The starting design is an antibody Fv modelled against a helical face of a gammaproteobacterial pseudouridine synthase.

Target sequence: MSDDSRQVHRVADSLLNIEIELRRLELWQEDRPAPEAFQSTQPFCIDTMTFPQWLQFVFLERMAMMVEAGEPLPSISGIAPMVEEHFRGLPQSGRQLQAALEEMDRLLTGEGQ

Starting design: VH: EVQLVESGGGLVQPGGSLRLSCAASGFTFSDYVMHWVRQAPGKGLEWVASIYPYDGSAYYADSVKGRFTISADTSKNTAYLQMNSLRAEDTAVYYCARSRLFSIAYWGQGTLVTVSS VL: DIQMTQSPSSLSASVGDRVTITCRASQRNMSILGLAWYQQKPGKAPKLLIYSASKLQSGVPSRFSGSRSGTDFTLTISSLQPEDFATYYCQQRQQNAPLTFGQGTKVEIK

A model of the two together, with the target as the first chain:
């Protein structure tokens, strides 16, 4: 069994980077989605939120809480492809955000050991 | 209880060297980022260097890059700051500090380094 | 290079006063998760008060609070006590461990 505490500092650094990129891309919003949006049963809350909203209000919040509490990190994947899809066809580059989420996907799946 | 104890400070002439030590206890040493933060007399806090003991990655403030080296010995639960080519502006109390994750929750008591002729 | 500018550099206030210290970031695209406030009394190491911009560290009195508005990060002491005489520092953290501290705010009790 891997010692999850040994990777937690890289996960924490990645959370900071994801927030920084969301703010740089002007995708960080001050107003929280309505409580009903958080009741989705779909992956990434795709029926009730945009992907940047899911990153900010679901993923970052949950991960920061788990990391601060010292709880085991969840296994989750497929985050980076969702960013790539969000920026498809847009003039704004999401490349740095995508790179941050590729690193997060790697950390959370154990790939790149 | 988490404890951080610095040692190795003292008086040194410009151009000299010192090695600071930070003996850590009360936690799994390799699991946490360790920092050195300094404070010149009457001045504010200045970050100096950090190390991730698990993989040995080290980061430095521009003001010390090339002159200072941070290291860690996980078998001794000790972080080190090797300070070479010391200058008068390096005079400060040097604190050893440990992040939990995003912030510094634990600080040592500090060790004074004086660089003077 | 990211700078954190604190204001005021010093202040005097009476016991019971509401005190506000502001730290302004030189860049608006900084993580709030990496924002912290520290208290330092003379001859002592700094003590963490607030982490992640607004979360109260365990053991810190509830009269301390932190908030954010735009690039301004604020520490508030709702009712100043004699033991709050100290210097206060804001701090931000970036990925890969760079830390930047504000220059400090000295709080003096009249």
């Amino acid at each position: 069994m891997s010692d999850d505490s040994r990777q937690v500092h890289r996960v924490a650094d990645s959370l900071l980077n994801i927030e920084i990129e969301l703010r740089r891309l002007e995708l960080w919003q001050e107003d929280r989605p309505a409580p009903e949006a958080f009741q989705s049963t779909q992956p990434f809350c795709i029926d009730t939120m945009t992907f940047p909203q899911w990153l900010q209000f679901v993923f970052l919040e949950r991960m920061a809480m788990m990391v601060e509490a010292g709880e085991p990190l969840p296994s989750i994947s497929g985050i980076a492809p969702m960013v790539e899809e969000h920026f498809r066809g847009l003039p704004q580059s999401g490349r740095q955000l995508q790179a941050a989420l590729e690193e997060m996907d790697r950390l959370l799946t154990g790939e790149g050991q | 209880e988490v404890q951080l104890v610095e040692s190795g400070g003292g008086l040194v002439q410009p151009g000299g060297s010192l090695r600071l030590s930070c003996a850590a206890s009360g936690f799994t040493f390799s699991d946490y980022v360790m920092h050195w933060v300094r404070q010149a007399p009457g001045k504010g806090l200045e970050w100096v260097a950090s190390i991730y003991p698990y993989d040995g990655s080290a980061y430095y403030a521009d003001s010390v890059k090339g002159r200072f080296t941070i290291s860690a010995d996980t078998s001794k639960n000790t972080a080190y700051l090797q300070m070479n080519s010391l200058r008068a502006e390096d005079t400060a109390v040097y604190y050893c500090a440990r992040s939990r994750l995003f912030s510094i929750a634990y600080w040592g008591q500090g060790t004074l380094v004086t660089v003077s002729s | 290079d990211i700078q954190m500018t604190q204001s005021p550099s010093s202040l005097s206030a009476s016991v019971g006063d509401r005190v506000t210290i502001t730290c302004r970031a030189s860049q608006r695209n900084m993580s709030i998760l990496g924002l912290a406030w520290y208290q330092q009394k003379p001859g002592k190491a700094p003590k963490l008060l607030i982490y992640s911009a607004s979360k109260l560290q365990s053991g810190v009195p509830s009269r301390f609070s932190g908030s954010r508005s735009g690039t301004d990060f604020t520490l508030t002491i709702s009712s100043l006590q004699p033991e709050d005489f100290a210097t206060y520092y804001c701090q931000q953290r970036q990925q890969n461990a760079p830390l930047t501290f504000g220059q400090g705010t000295k709080v003096e009790i009249k």

H: and L: mark the antibody's heavy and light chains, each numbered sequentially, and residues without a prefix belong to the target. CDR-H1 and CDR-H2 lie against Ser5, Arg6, His9 and Arg10, while CDR-H3 packs on Val8, Ala12, Leu16, Val67 and Glu68. CDR-L3 meets Asp13, and CDR-L1 runs along Glu19, Arg23 and Arg24.

All structures and binding changes here are a model's predictions, not measurements. Each step is compared with the reference, the best design so far.

What happens with L:Q95P, which replaces a CDR-L3 glutamine that packs on Asp13 and Asn17? Predicted binding is about the same, and the starting design remains the reference. Proline rests on Leu16, Asn17 and Ile20, but H:Asp31 and H:Tyr32 lose contact with His9, so gains and losses may cancel.

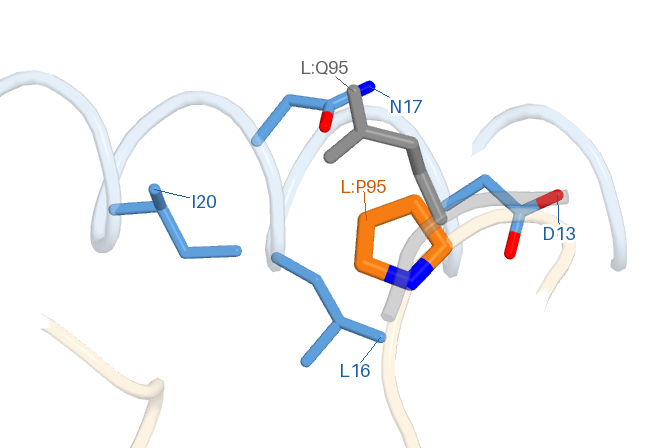
L:Q95P near Asp13, Leu16, Asn17 and Ile20, with the old side chain gray, the new one orange and target residues blue. Here and below, any dashes link polar atoms that lie close in one sampled model; the text follows the consensus of the predictions, so the two can differ.

L:Ser31 packs on Leu16 and Glu19 and hydrogen-bonds to the latter. How does L:S31R fare? It is a far poorer predicted binder and is dropped. The model cannot place the antibody with confidence. Although arginine complements the charge of Glu19, it is probably too large for this spot.

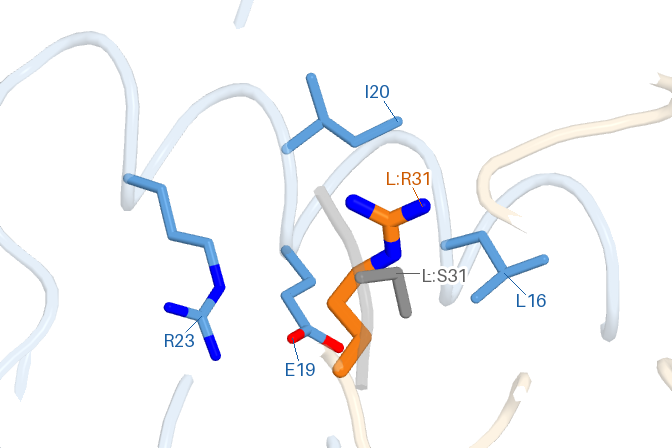
L:S31R with Leu16, Glu19, Ile20 and Arg23.

Next door, L:Ile32 hydrogen-bonds to Glu19 through its backbone. What does L:I32D do? Predicted binding is stronger, and this variant becomes the reference. Aspartate keeps the backbone bond and adds a salt bridge to Arg23, which seems to outweigh the like charge of nearby Glu19. Elsewhere, L:Asn96 gains a hydrogen bond to Arg10.

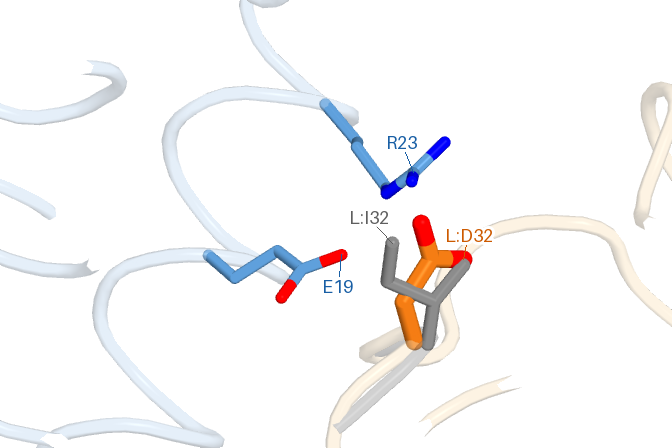
L:I32D beside Glu19 and Arg23.

Does H:S30T matter, at a CDR-H1 serine with no steady target contact? The model sees little difference, so serine stays. Threonine only grazes His9, and its extra methyl group apparently finds little to do.

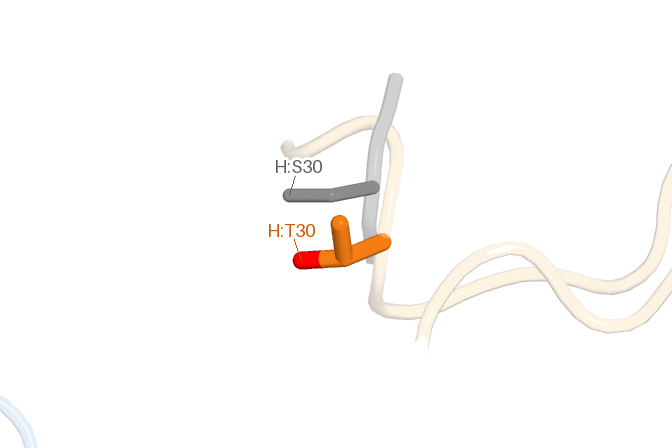
H:S30T, with no target residue close enough to draw.

L:Gln95 still packs on Asp13 and Asn17. What follows from L:Q95Y? The substitution is expected to hurt and is not kept. Tyrosine packs only on Asp13, and the bond from L:Asn96 to Arg10 disappears. A bulky ring may fit less well here than glutamine or compact proline, both of which touch Asn17.

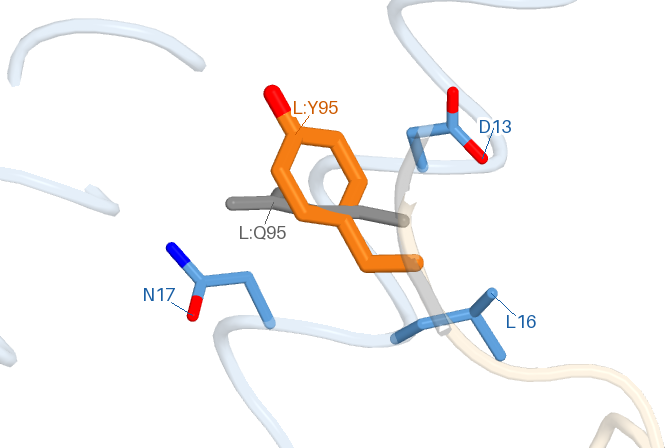
L:Q95Y with Asp13, Leu16 and Asn17.

What about L:R28Y, where the arginine just brushes Arg23 and Glu26? Predicted binding hardly moves, and the reference stands. Tyrosine makes no lasting contact, which suggests that this edge position contributes little with either residue.

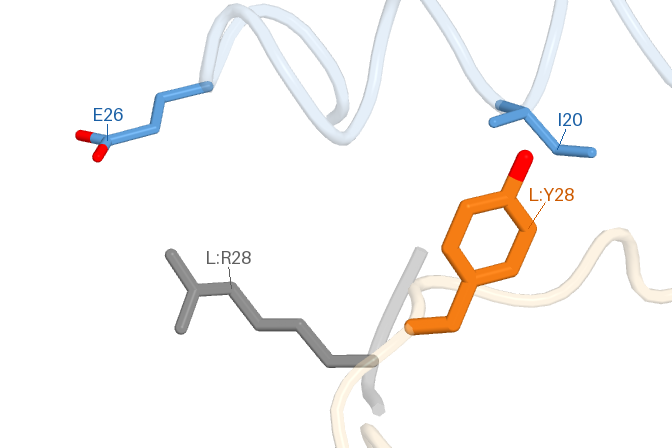
L:R28Y with Ile20 and Glu26.

H:Ser57 hydrogen-bonds to Arg10, L:Asn29 packs on Arg24, and L:Asn96 hydrogen-bonds to Arg10 and, through backbone, to Asp13. What comes of making H:S57D, L:N29D and L:N96R together? The result is a better predicted binder, and all three are carried forward. L:Arg96 forms a salt bridge with Asp13, L:Asp29 packs on Arg23 and Arg24, and H:Asp57 has no steady contact. Meanwhile, H:Tyr52 lets go of Arg10 and Asp13, and H:Asp55 loses its salt bridge to Arg10. Better charge matching is a plausible reason for the gain, but this step cannot assign credit to any one substitution.

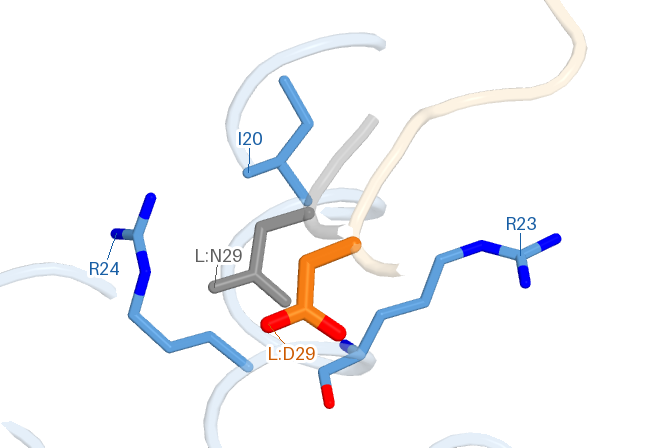
L:N29D with Ile20, Arg23 and Arg24.

The framework residue L:Tyr51 packs on Glu68. How does the design respond to L:Y51N? By the model, it is about as likely to bind as before, and tyrosine is retained. Asparagine makes no steady contact, so the ring's packing on Glu68 appears dispensable.

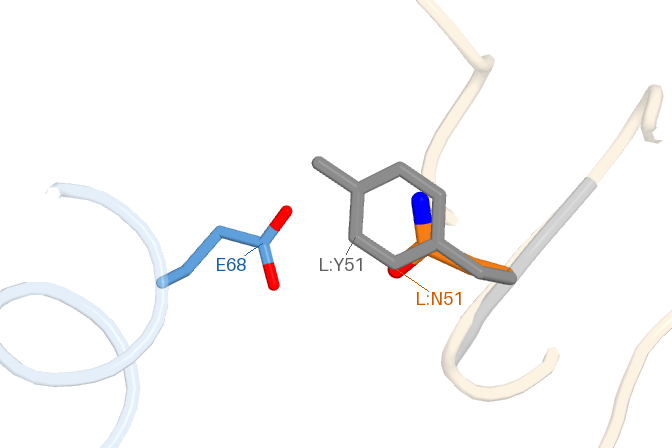
L:Y51N near Glu68.

In CDR-H3, H:Leu101 packs on Val67. What is the effect of H:L101I? It is expected to help, and it joins the reference. Isoleucine packs on both Val67 and Glu68, and H:Phe102 also settles against Glu68. The side chain is still hydrophobic, but branching closer to the backbone may fit this helix more snugly.

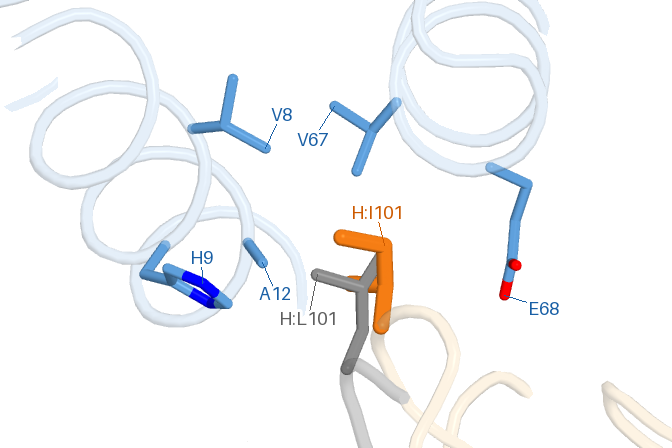
H:L101I among Val8, His9, Ala12, Val67 and Glu68.

L:Met30 meets the target through a backbone hydrogen bond to Arg23. Where does L:M30G leave the design? Predicted binding is far weaker, so methionine stays. The backbone bond survives, and L:Ser52 and L:Lys55 even gain contacts with Glu68, so the contacts do not explain the loss. Glycine may leave CDR-L1 too flexible, or remove support within the loop.

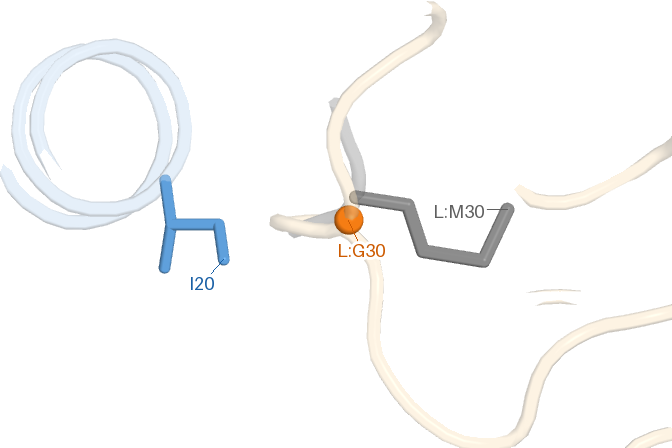
L:M30G with Ile20.

L:Arg93 forms a salt bridge with Asp13 in the starting design, though in the current reference it touches Asp13 and Leu16 only lightly. What does L:R93Y bring? This variant is much less likely to bind, by the model, and is set aside. Tyrosine hydrogen-bonds to Asp13 and packs on Leu16, but it is uncharged. The positive charge near Asp13 probably matters more than these new contacts.

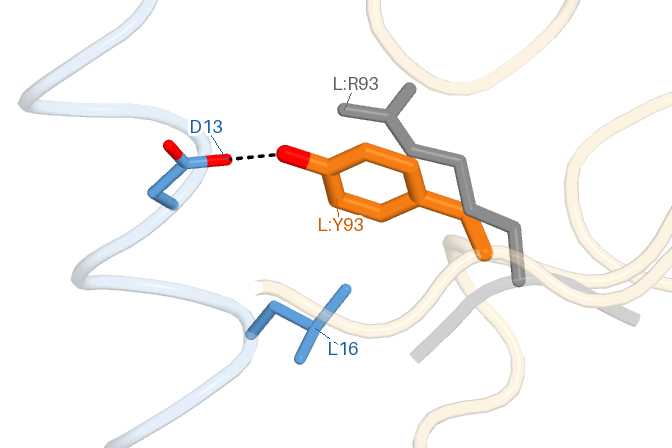
L:R93Y beside Asp13 and Leu16.

H:Ala105 in CDR-H3 has no steady contact with the target. How does H:A105D turn out? It gives a better predicted binder and a new reference. Aspartate makes no steady contact either, but H:Pro53 now packs on His9, H:Tyr54 hydrogen-bonds to Arg6, and H:Asp55 regains its salt bridge to Arg10. Some other heavy-chain packing is lost, including that of H:Phe102 on Glu68. The benefit is presumably indirect, perhaps through a shift in how the loops sit.

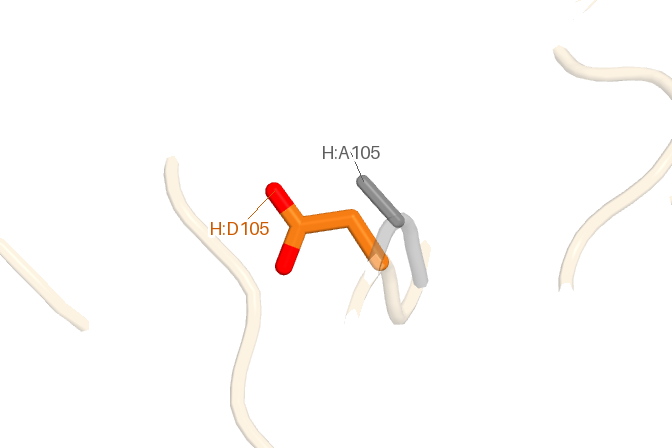
H:A105D, with no target residue within drawing range.

By now H:Asp31 only skims Ser5 and His9. What happens with H:D31T? Predicted binding weakens, and aspartate is kept. Threonine makes the same faint contacts, but the H:Asp55 salt bridge to Arg10 and the H:Arg100 backbone bond to His9 are lost. The negative charge may help position the heavy chain against this basic stretch.

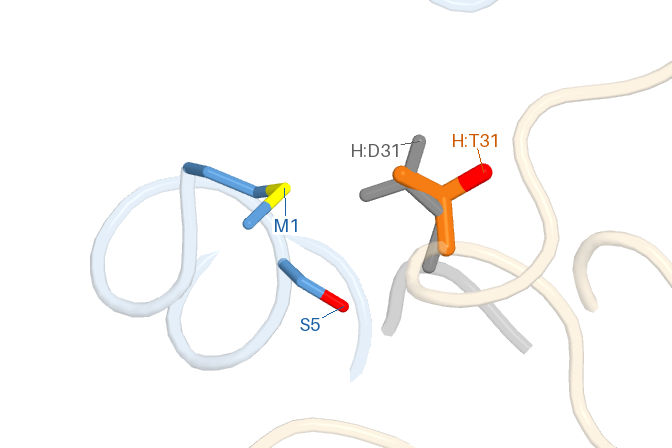
H:D31T with Met1 and Ser5.

L:Arg96 packs on Asp13 and forms a salt bridge with it. What if L:R96N restores the original asparagine? The reversal is a poorer predicted binder, so arginine remains. Asparagine recovers its hydrogen bonds to Arg10 and Asp13, and H:Tyr52 returns to both, but the salt bridge is gone, as is the H:Tyr54 bond to Arg6. This isolates one of the three earlier substitutions and suggests that Asp13 favors a charged partner.

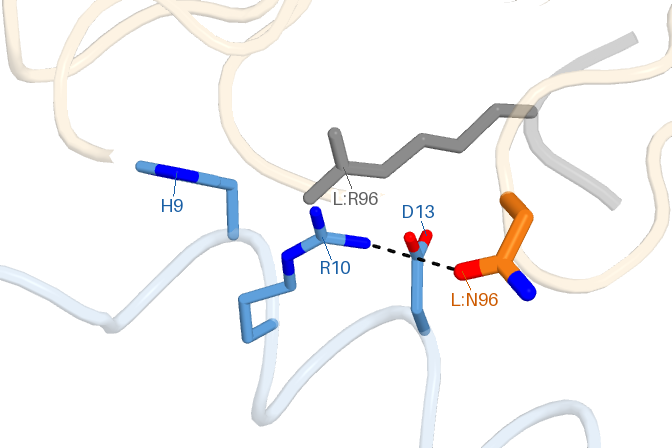
L:R96N with His9, Arg10 and Asp13.

H:Pro53 in CDR-H2 packs on His9. How does H:P53H compare? Predicted binding is essentially level, and the reference is unchanged. Histidine has no steady contact and H:Tyr54 loses its bond to Arg6, while H:Asp31 gains one to Ser5, which may compensate.

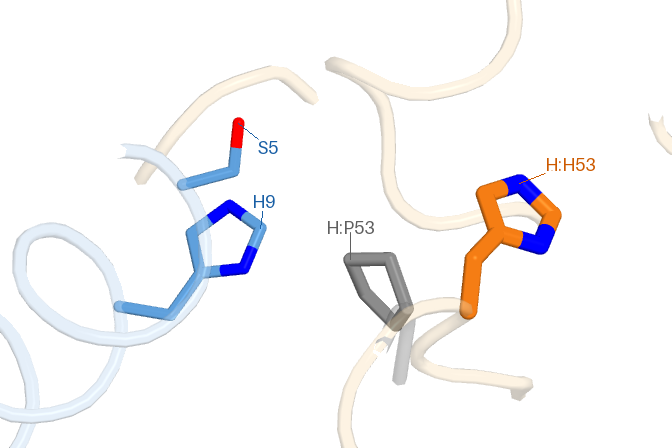
H:P53H near Ser5 and His9.

The best design overall carries H:S57D, H:L101I, H:A105D, L:N29D, L:I32D and L:N96R. It is a far better predicted binder than the starting design, and the model is confident in its interface.

Final design: VH: EVQLVESGGGLVQPGGSLRLSCAASGFTFSDYVMHWVRQAPGKGLEWVASIYPYDGDAYYADSVKGRFTISADTSKNTAYLQMNSLRAEDTAVYYCARSRIFSIDYWGQGTLVTVSS VL: DIQMTQSPSSLSASVGDRVTITCRASQRDMSDLGLAWYQQKPGKAPKLLIYSASKLQSGVPSRFSGSRSGTDFTLTISSLQPEDFATYYCQQRQQRAPLTFGQGTKVEIK

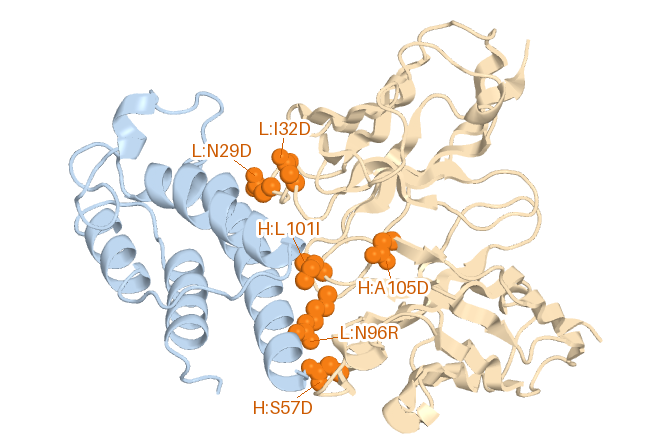
The final complex, with the target pale blue, the binder pale orange and side chains that differ from the start as orange spheres.

For this target, the predictions favor matching charges along the helix. Asp13 is best served by L:Arg93 and L:Arg96, both of which form salt bridges with it in the final model. Arg23 suits an acidic partner at L:Asp32, while Arg6 and Arg10 pair with H:Asp55, flanked by H:Tyr54. The separate value of L:Asp29 and H:Asp57 remains untested.

The predictions also favor hydrophobic CDR-H3 side chains, with H:Ile101 on Val67 and H:Phe102 on Ala12 and Leu16, and a small polar L:Ser31 against Glu19. L:Met30, H:Asp31 and H:Asp105 are worth keeping despite little direct side-chain contact, whereas the substitutions tried at H:Ser30, H:Pro53, L:Arg28 and L:Tyr51 make little predicted difference. The model disfavors arginine in place of L:Ser31, glycine for L:Met30, tyrosine for L:Gln95, threonine for H:Asp31, and neutral replacements for the arginines facing Asp13, even when they form hydrogen bonds of their own.